Fitting a nanobody to a helix on a bacterial VOC domain protein

A glycine sits in the middle of a helix on this bacterial VOC domain-containing protein, leaving backbone exposed where a side chain would normally be. A leucine and an alanine lie one turn along, with charged residues nearby. Every structure and binding verdict here comes from computation, and nothing has been measured.

Target: MTNRLSPVPEGFHTVTPYLMVPDADRMVGFMEQTFAAEETFRARGSAGGTHVEVRVGDSMVMIGGLPGRDPQPAAIFLYMGGVDDIYGRALAAGATPIEEPEDRHSDGDRRAGFADPFGNSWFVAQRIEDISREELQERYDGRA

Starting nanobody: EVQLVESGGGLVQAGGSLRLSCVASGIIFDDNVMAWYRQPPGNERDWVATIYKRRTYYADSVKGRFTVSRDNAKNTLYLQMNSLEPEDTATYYCWDGKYEIWGQGTLVTVSS

Predicted starting complex, target first:
């Protein structure tokens, strides 16, 4: 009999972010307020802490929470609508600014960035101009 | 002691306007992130607006109707609420991100 299980569990993608923080509940709360994220599962983790799975848009993010753990900062880039709304929510949820929302003509994106209370960097962008790969290189070169 | 006190809530008819104040004591208004939240009856607290330096950000449900501002000379954060709707009925809370403190809230009731 052939194996019929997918190696990628339902709701996940091959690349799945894994955030390591001392306080999983705080991390989940930040993501819920900032991204309208949805917790889909939680359990005790393998080291006695907390494992949580949180959906953001079409993607799953795993969270490992263990009191006393030194944070291991991640950098996450998100494509979502509502960049200004997300930035305002992030600051109100305790984030510190990295980049205020701004149109970036070199990329065709409106983008913002902020650090959460655990030091993870979050960049959120929405496509505002459809730029061909050829034109993108020209803009980076300064010829566009 | 660091303290936030909201005021200006009350009963208002739909379509009306109301201005909320949040007076701070023991806080230096040095461009802190400050925010307004609201909690509708029987519901969870929702974000309304954020001010940071001179920039303001709003929830979609209030954009164009509400304006957040602050007056550093009076140590006061404001929320001007226009074109009020019954769905705006809630207890409104002020929050300061530097000290991570909340006010006690002020009730706004919008009648149809």
């Amino acid at each position: 009999m052939t194996n019929r299980l997918s190696p990628v569990p339902e709701g996940f993608h091959t690349v799945t972010p894994y955030l390591m923080v001392p306080d999983a509940d705080r991390m989940v709360g930040f993501m819920e307020q900032t991204f309208a994220a949805e917790e889909t599962f939680r359990a005790r983790g393998s080291a006695g802490g907390t494992h949580v799975e949180v959906r953001v848009g079409d993607s799953m993010v795993m969270i490992g929470g263990l009191p006393g753990r030194d944070p291991q900062p991640a950098a996450i880039f998100l494509y979502m609508g509502g960049v200004d709304d997300i930035y305002g929510r992030a600051l109100a949820a305790g984030a510190t600014p990295i980049e205020e929302p701004e149109d970036r003509h070199s990329d065709g994106d409106r983008r913002a960035g902020f650090a959460d209370p655990f030091g993870n960097s979050w960049f959120v962008a929405q496509r505002i101009e459809d730029i061909s790969r050829e034109e993108l290189q020209e803009r980076y070169d300064g010829r566009a | 002691e660091v303290q936030l006190v909201e005021s200006g809530g009350g009963l208002v008819q739909a379509g009306g306007s109301l201005r909320l104040s949040c007076v701070a004591s023991g806080i230096i208004f040095d461009d802190n992130v400050m925010a307004w939240y609201r909690q509708p009856p029987g519901n969870e607290r929702d974000w309304v607006a954020t001010i940071y330096k001179r920039r303001t950000y709003y929830a979609d449900s209030v954009k164009g109707r509400f304006t957040v501002s602050r007056d550093n000379a009076k140590n006061t954060l404001y929320l001007q609420m226009n074109s009020l709707e019954p769905e705006d009925t809630a207890t409104y809370y002020c929050w300061d991100g530097k000290y991570e403190i909340w006010g006690q809230g002020t009730l706004v009731t919008v009648s149809s």

Numbering runs sequentially along each chain and follows no antibody scheme. Each step makes substitutions in the template, meaning the best binder so far.

The first step is V33Y in CDR1, where the binder's Val33 rests against target Leu91. I'd call V33Y a clear loser for predicted binding. No reliable pose emerges, perhaps because a tyrosine ring overfills the space beside the leucine.

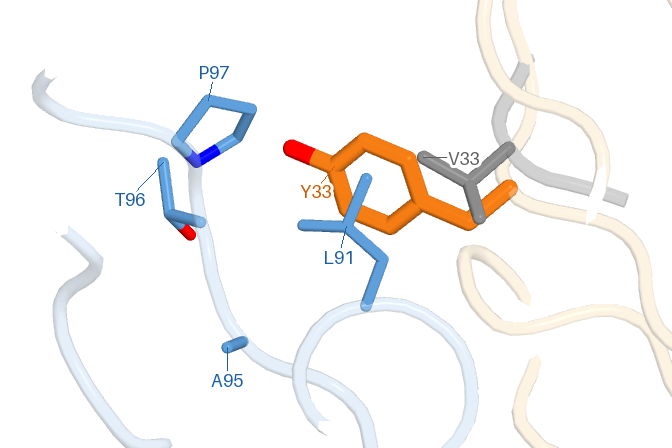
V33Y near target Leu91, Ala95, Thr96 and Pro97, with the old side chain gray, the new one orange and target residues blue. Each close-up shows one of several predicted models, with close polar atoms joined by dashes; the text follows the consensus of the predictions, so the two can differ.

Next come Y57M and Y58R in CDR2. Binder Tyr57 lies across target Asp84, Tyr87, Gly88 and Pro101, while Tyr58 only grazes Asp85. The pair's predicted affinity is badly compromised, and the complex becomes uncertain. I suspect the loss of Tyr57's flat ring, though the arginine could contribute.

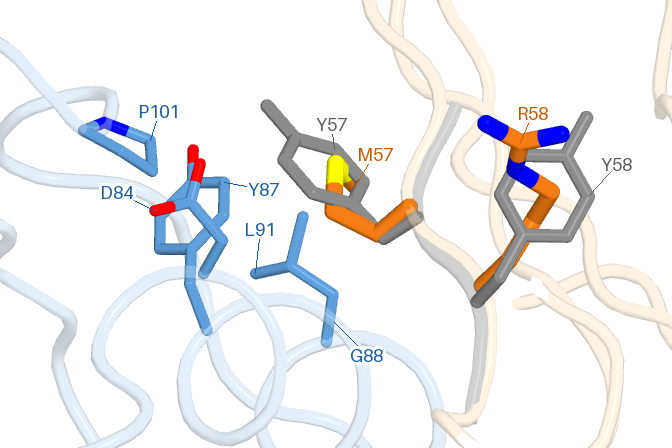
Y57M and Y58R with target Asp84, Tyr87, Gly88, Leu91 and Pro101.

Step three combines A35I, Y52R and Y57A. Binder Ala35 in CDR1 brushes target Ala92, Tyr52 in CDR2 leans on target Leu91 and Pro97, and Tyr57 covers the helix. With these substitutions, the modelled interaction is severely undermined. There is no dependable pose, and although removing both rings seems costly, the blame can't be divided.

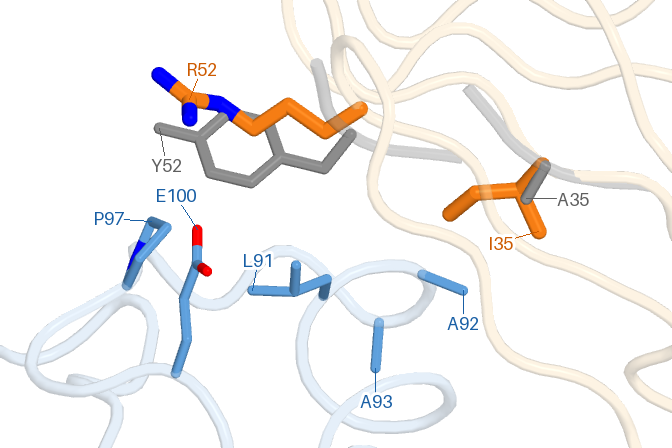
Y52R and A35I laid onto the template's pose, near target Leu91, Ala92, Pro97 and Glu100.

Step four pairs Y58P with G97S. Binder Tyr58 skims target Asp85, and Gly97 in CDR3 has no lasting contact. Predicted association is favored over the template, so both carry forward. Pro58 still only skims Asp85 and Ser97 finds no steady partner, but the binder's Asp60 gains a backbone hydrogen bond to Asp85, while its Tyr57 leaves Asp84. Proline may be stiffening the CDR2 backbone, though neither substitution is tested alone.

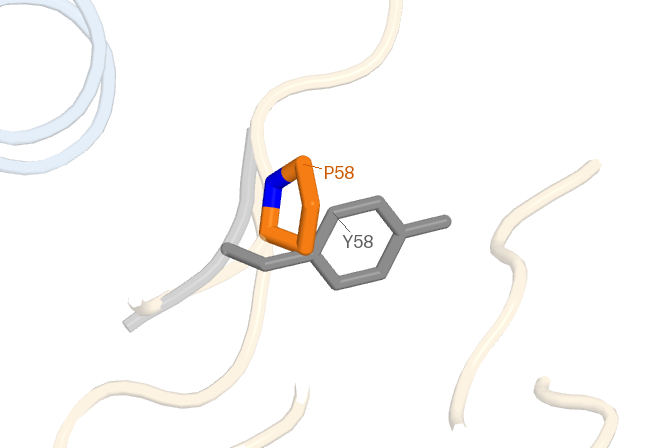
Y58P, with no target residue close enough to draw.

Then come F29S, Y52I and K98P. Binder Phe29 in CDR1 and Lys98 in CDR3 have no stable target contacts, whereas Tyr52 meets Leu91 and Pro97. If these are applied, predicted binding drops sharply, leaving no trustworthy pose. Isoleucine may cover less of that greasy patch, or the other substitutions may distort their loops.

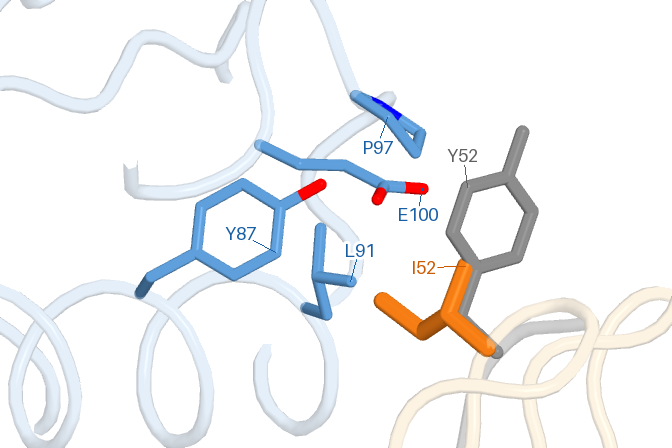
Y52I laid onto the template's pose, beside target Tyr87, Leu91, Pro97 and Glu100.

Step six is W95M in CDR3, where the binder's tryptophan presses on target Ala92. I'd call W95M a winner for predicted binding, and it joins the template. Methionine keeps that contact. Binder Asp46 gains a salt bridge to target Arg89, and Tyr57 trades Pro101 for packing on Leu91 and a hydrogen bond to target Glu100. Meanwhile, binder Tyr37 loses its hydrogen bonds to Gln33 and the Ala92 backbone. A slimmer, flexible side chain probably lets the nanobody settle differently on the helix.

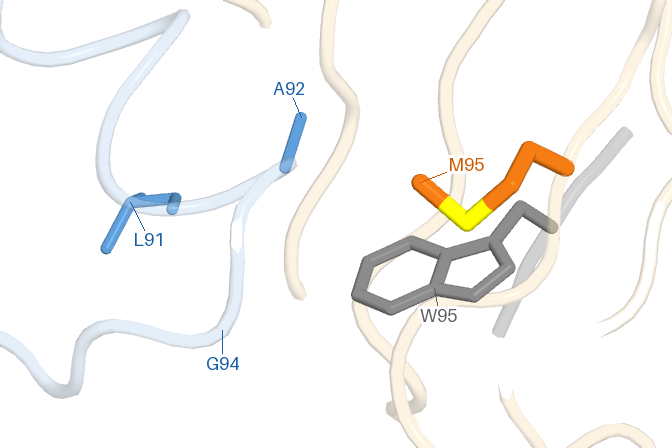
W95M beside target Leu91, Ala92 and Gly94.

Y57V and A59N follow in CDR2. Binder Tyr57 now contacts target Tyr87, Gly88, Leu91 and Glu100, and Ala59 lightly touches Asp85. Computed affinity is heavily compromised, with no convincing complex. Valine has neither tyrosine's reach nor its hydroxyl, a plausible explanation even with the asparagine's role unknown.

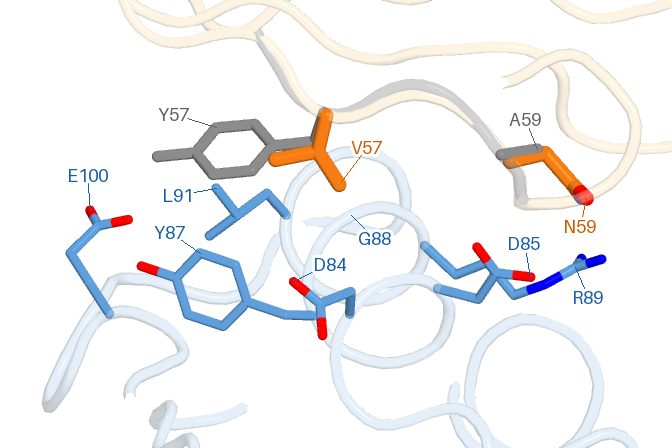
Y57V and A59N laid onto the template's pose, near target Asp85, Tyr87, Gly88, Leu91 and Glu100.

Step eight is T50L in CDR2. The binder's Thr50 sits against target Gly88 and hydrogen-bonds to its backbone. Due to T50L, the predicted interaction is deeply undermined, and the pose is no longer reliable. A glycine lets a small polar side chain approach the helix closely, and leucine likely crowds that spot while offering no hydroxyl.

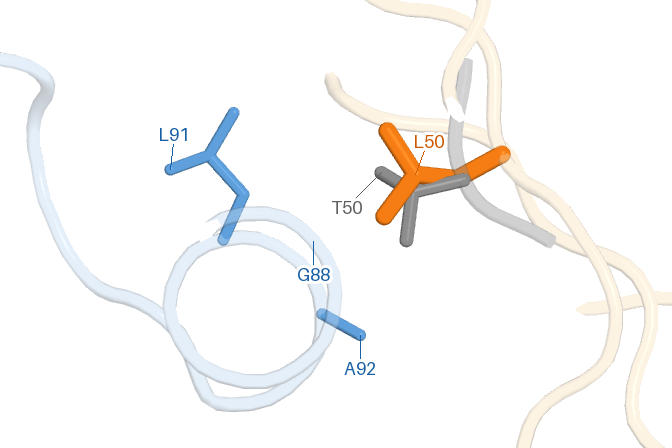
T50L facing target Gly88, Leu91 and Ala92.

Step nine makes P58Y and A59G, at binder positions that both graze target Asp85. Modelled association is disfavored relative to the template. Tyr58 has no steady contact and Gly59 still grazes Asp85, but binder Tyr57 loses Leu91 and its hydrogen bond to target Glu100, and Asp60 stops packing on Asp85. Both substitutions free up the backbone, which may loosen their neighbors' hold.

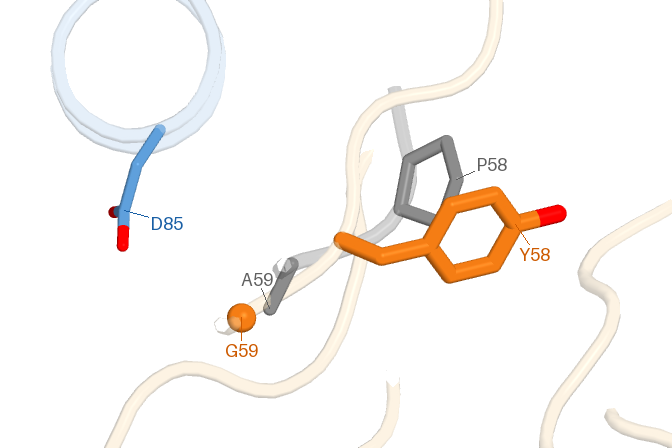
A59G and P58Y with target Asp85.

Next are T50I and S97T. Binder Thr50 bonds to the backbone of target Gly88, and in the current template Ser97 bonds to that of Ala92. With both applied, binding is expected to fall steeply, and no credible pose remains. Isoleucine keeps threonine's branching but lacks its hydroxyl, echoing T50L, though the extra methyl at 97 could also matter.

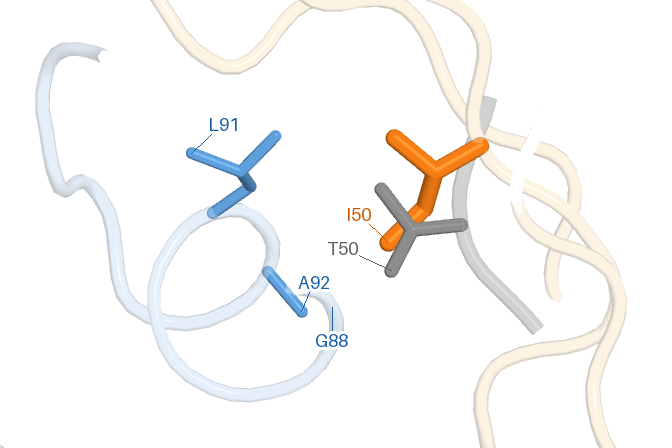
T50I against target Gly88, Leu91 and Ala92.

Step eleven is R55K in CDR2, where the binder's arginine packs against target Glu100 and forms a salt bridge with it. I'd call R55K about neutral for predicted binding, and the template keeps arginine. Lysine retains the packing without the salt bridge, suggesting that this ion pair adds little or that a nearby positive charge is enough.

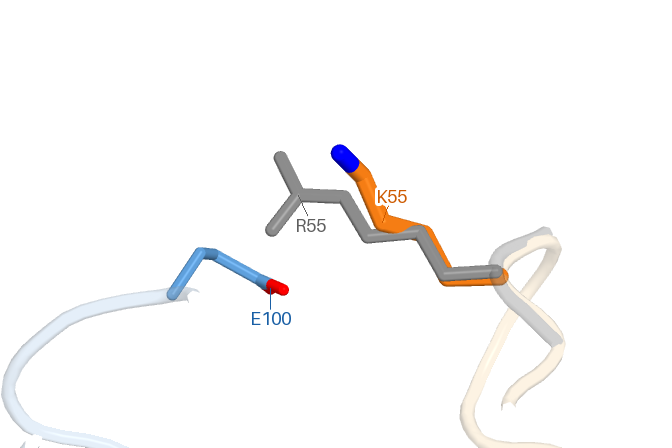
R55K beside target Glu100.

Y52L and S97Y come next. Binder Tyr52 covers target Leu91 and Pro97, and Ser97 bonds to the Ala92 backbone. Predicted affinity is seriously compromised, and the docking becomes doubtful. Leucine may be a poor stand-in for the ring, or tyrosine may be too large for serine's place near the end of the helix.

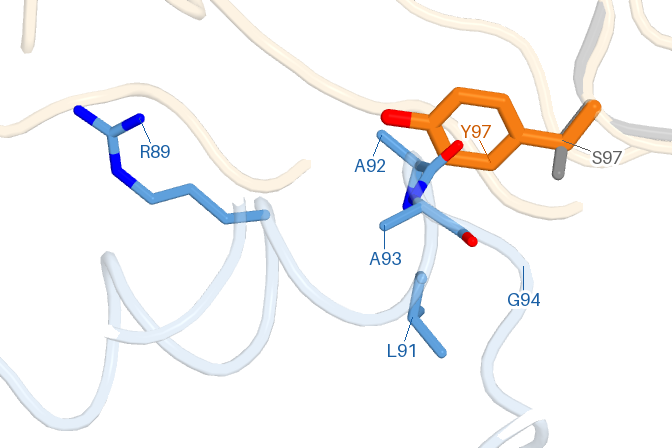
S97Y laid onto the template's pose, near target Arg89, Leu91, Ala92, Ala93 and Gly94.

Step thirteen is Y57I alone, replacing the binder ring that lies on target Tyr87, Gly88 and Leu91 and hydrogen-bonds to target Glu100. Due to Y57I, the computed interaction is drastically undermined, with no reliable pose. Hydrophobicity alone seems insufficient here. A need for the flat ring, its hydroxyl or both would also fit the methionine, alanine and valine variants.

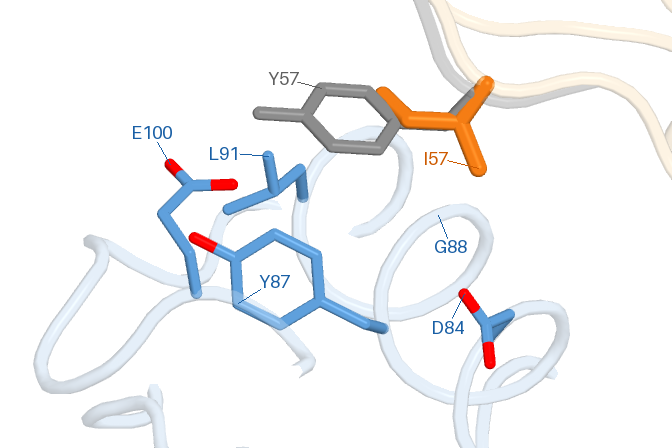
Y57I laid onto the template's pose, among target Asp84, Tyr87, Gly88, Leu91 and Glu100.

Step fourteen combines V33T, A59R and S97N. Binder Val33 packs against target Leu91, Ala59 brushes Asp85, and Ser97 bonds to the Ala92 backbone. Predicted association is favored over the template, and all three are kept. Thr33 lightly touches Leu91 and Ala92, and Asn97 preserves the backbone bond. Binder Thr50 shifts its packing from Gly88 to Leu91 and Ala92 while keeping its hydrogen bond, and Tyr37 comes off Ala92. That repacking may help, but Arg59 lands near the like charge of target Arg89, so the contacts don't fully explain the gain.

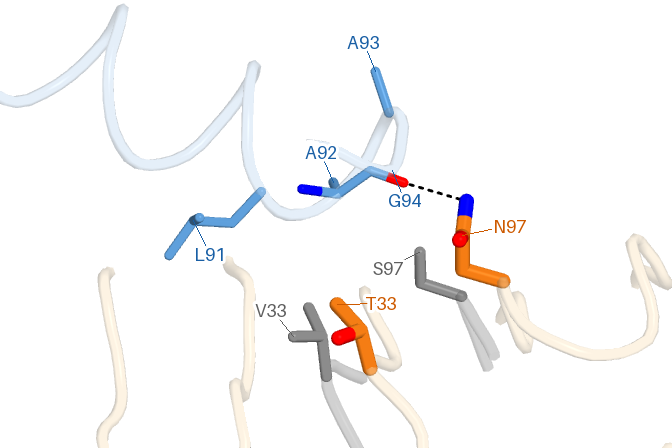
S97N and V33T near target Leu91, Ala92, Ala93 and Gly94.

Step fifteen makes T50I, N97S and E100Y. Binder Thr50 and Asn97 bond to the backbone at target Gly88 and Ala92 respectively, and the binder's own Glu100, in CDR3, forms a salt bridge with target Arg26. If these are applied, predicted binding falls a long way, without a dependable pose. Serine served at 97 earlier, so I suspect the lost hydroxyl at 50 or the lost charge at 100.

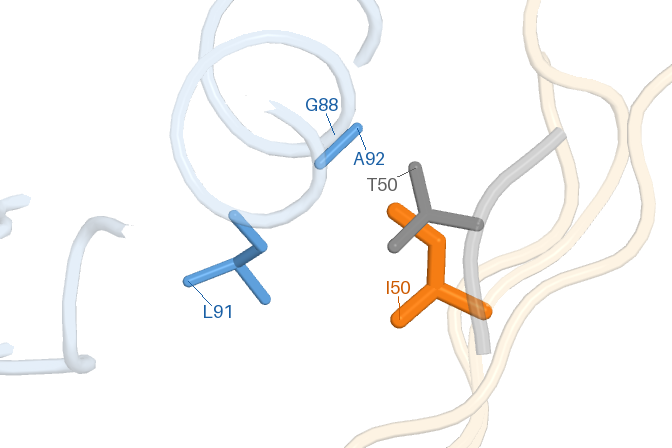
T50I near target Gly88, Leu91 and Ala92.

The best design overall comes from step fourteen and differs from the start by V33T, Y58P, A59R, W95M and G97N. It is predicted to bind far better than the starting nanobody, with a confidently modelled interface.

Final nanobody: EVQLVESGGGLVQAGGSLRLSCVASGIIFDDNTMAWYRQPPGNERDWVATIYKRRTYPRDSVKGRFTVSRDNAKNTLYLQMNSLEPEDTATYYCMDNKYEIWGQGTLVTVSS

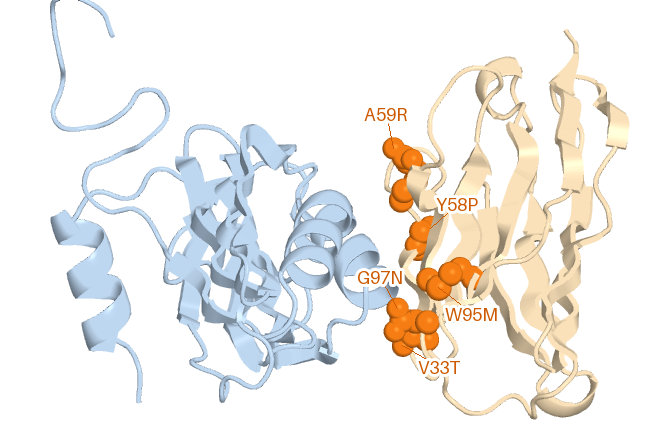
The whole final complex, with the target pale blue, the binder pale orange and side chains that differ from the start as orange spheres.

For this target, the predictions favor a binder that fits closely around Gly88, Leu91 and Ala92. On the nanobody, that means threonine at 50 to reach the Gly88 backbone, tyrosine at 57 to span Tyr87, Leu91 and target Glu100, and methionine over tryptophan at 95. Tyrosine at 52 looks worth keeping, although it is never replaced alone. The favored designs also have proline at 58, serine or asparagine at 97 for the Ala92 backbone, and framework Trp47 lying on Asp85, Gly88 and Arg89. Around the edge, binder Asp46 and Glu100 pair with target Arg89 and Arg26, and either arginine or lysine serves at 55. The predictions argue against a large ring at 33, bulky aliphatic residues at 50, aliphatic replacements at 57 and, more tentatively, a looser backbone at 58 and 59.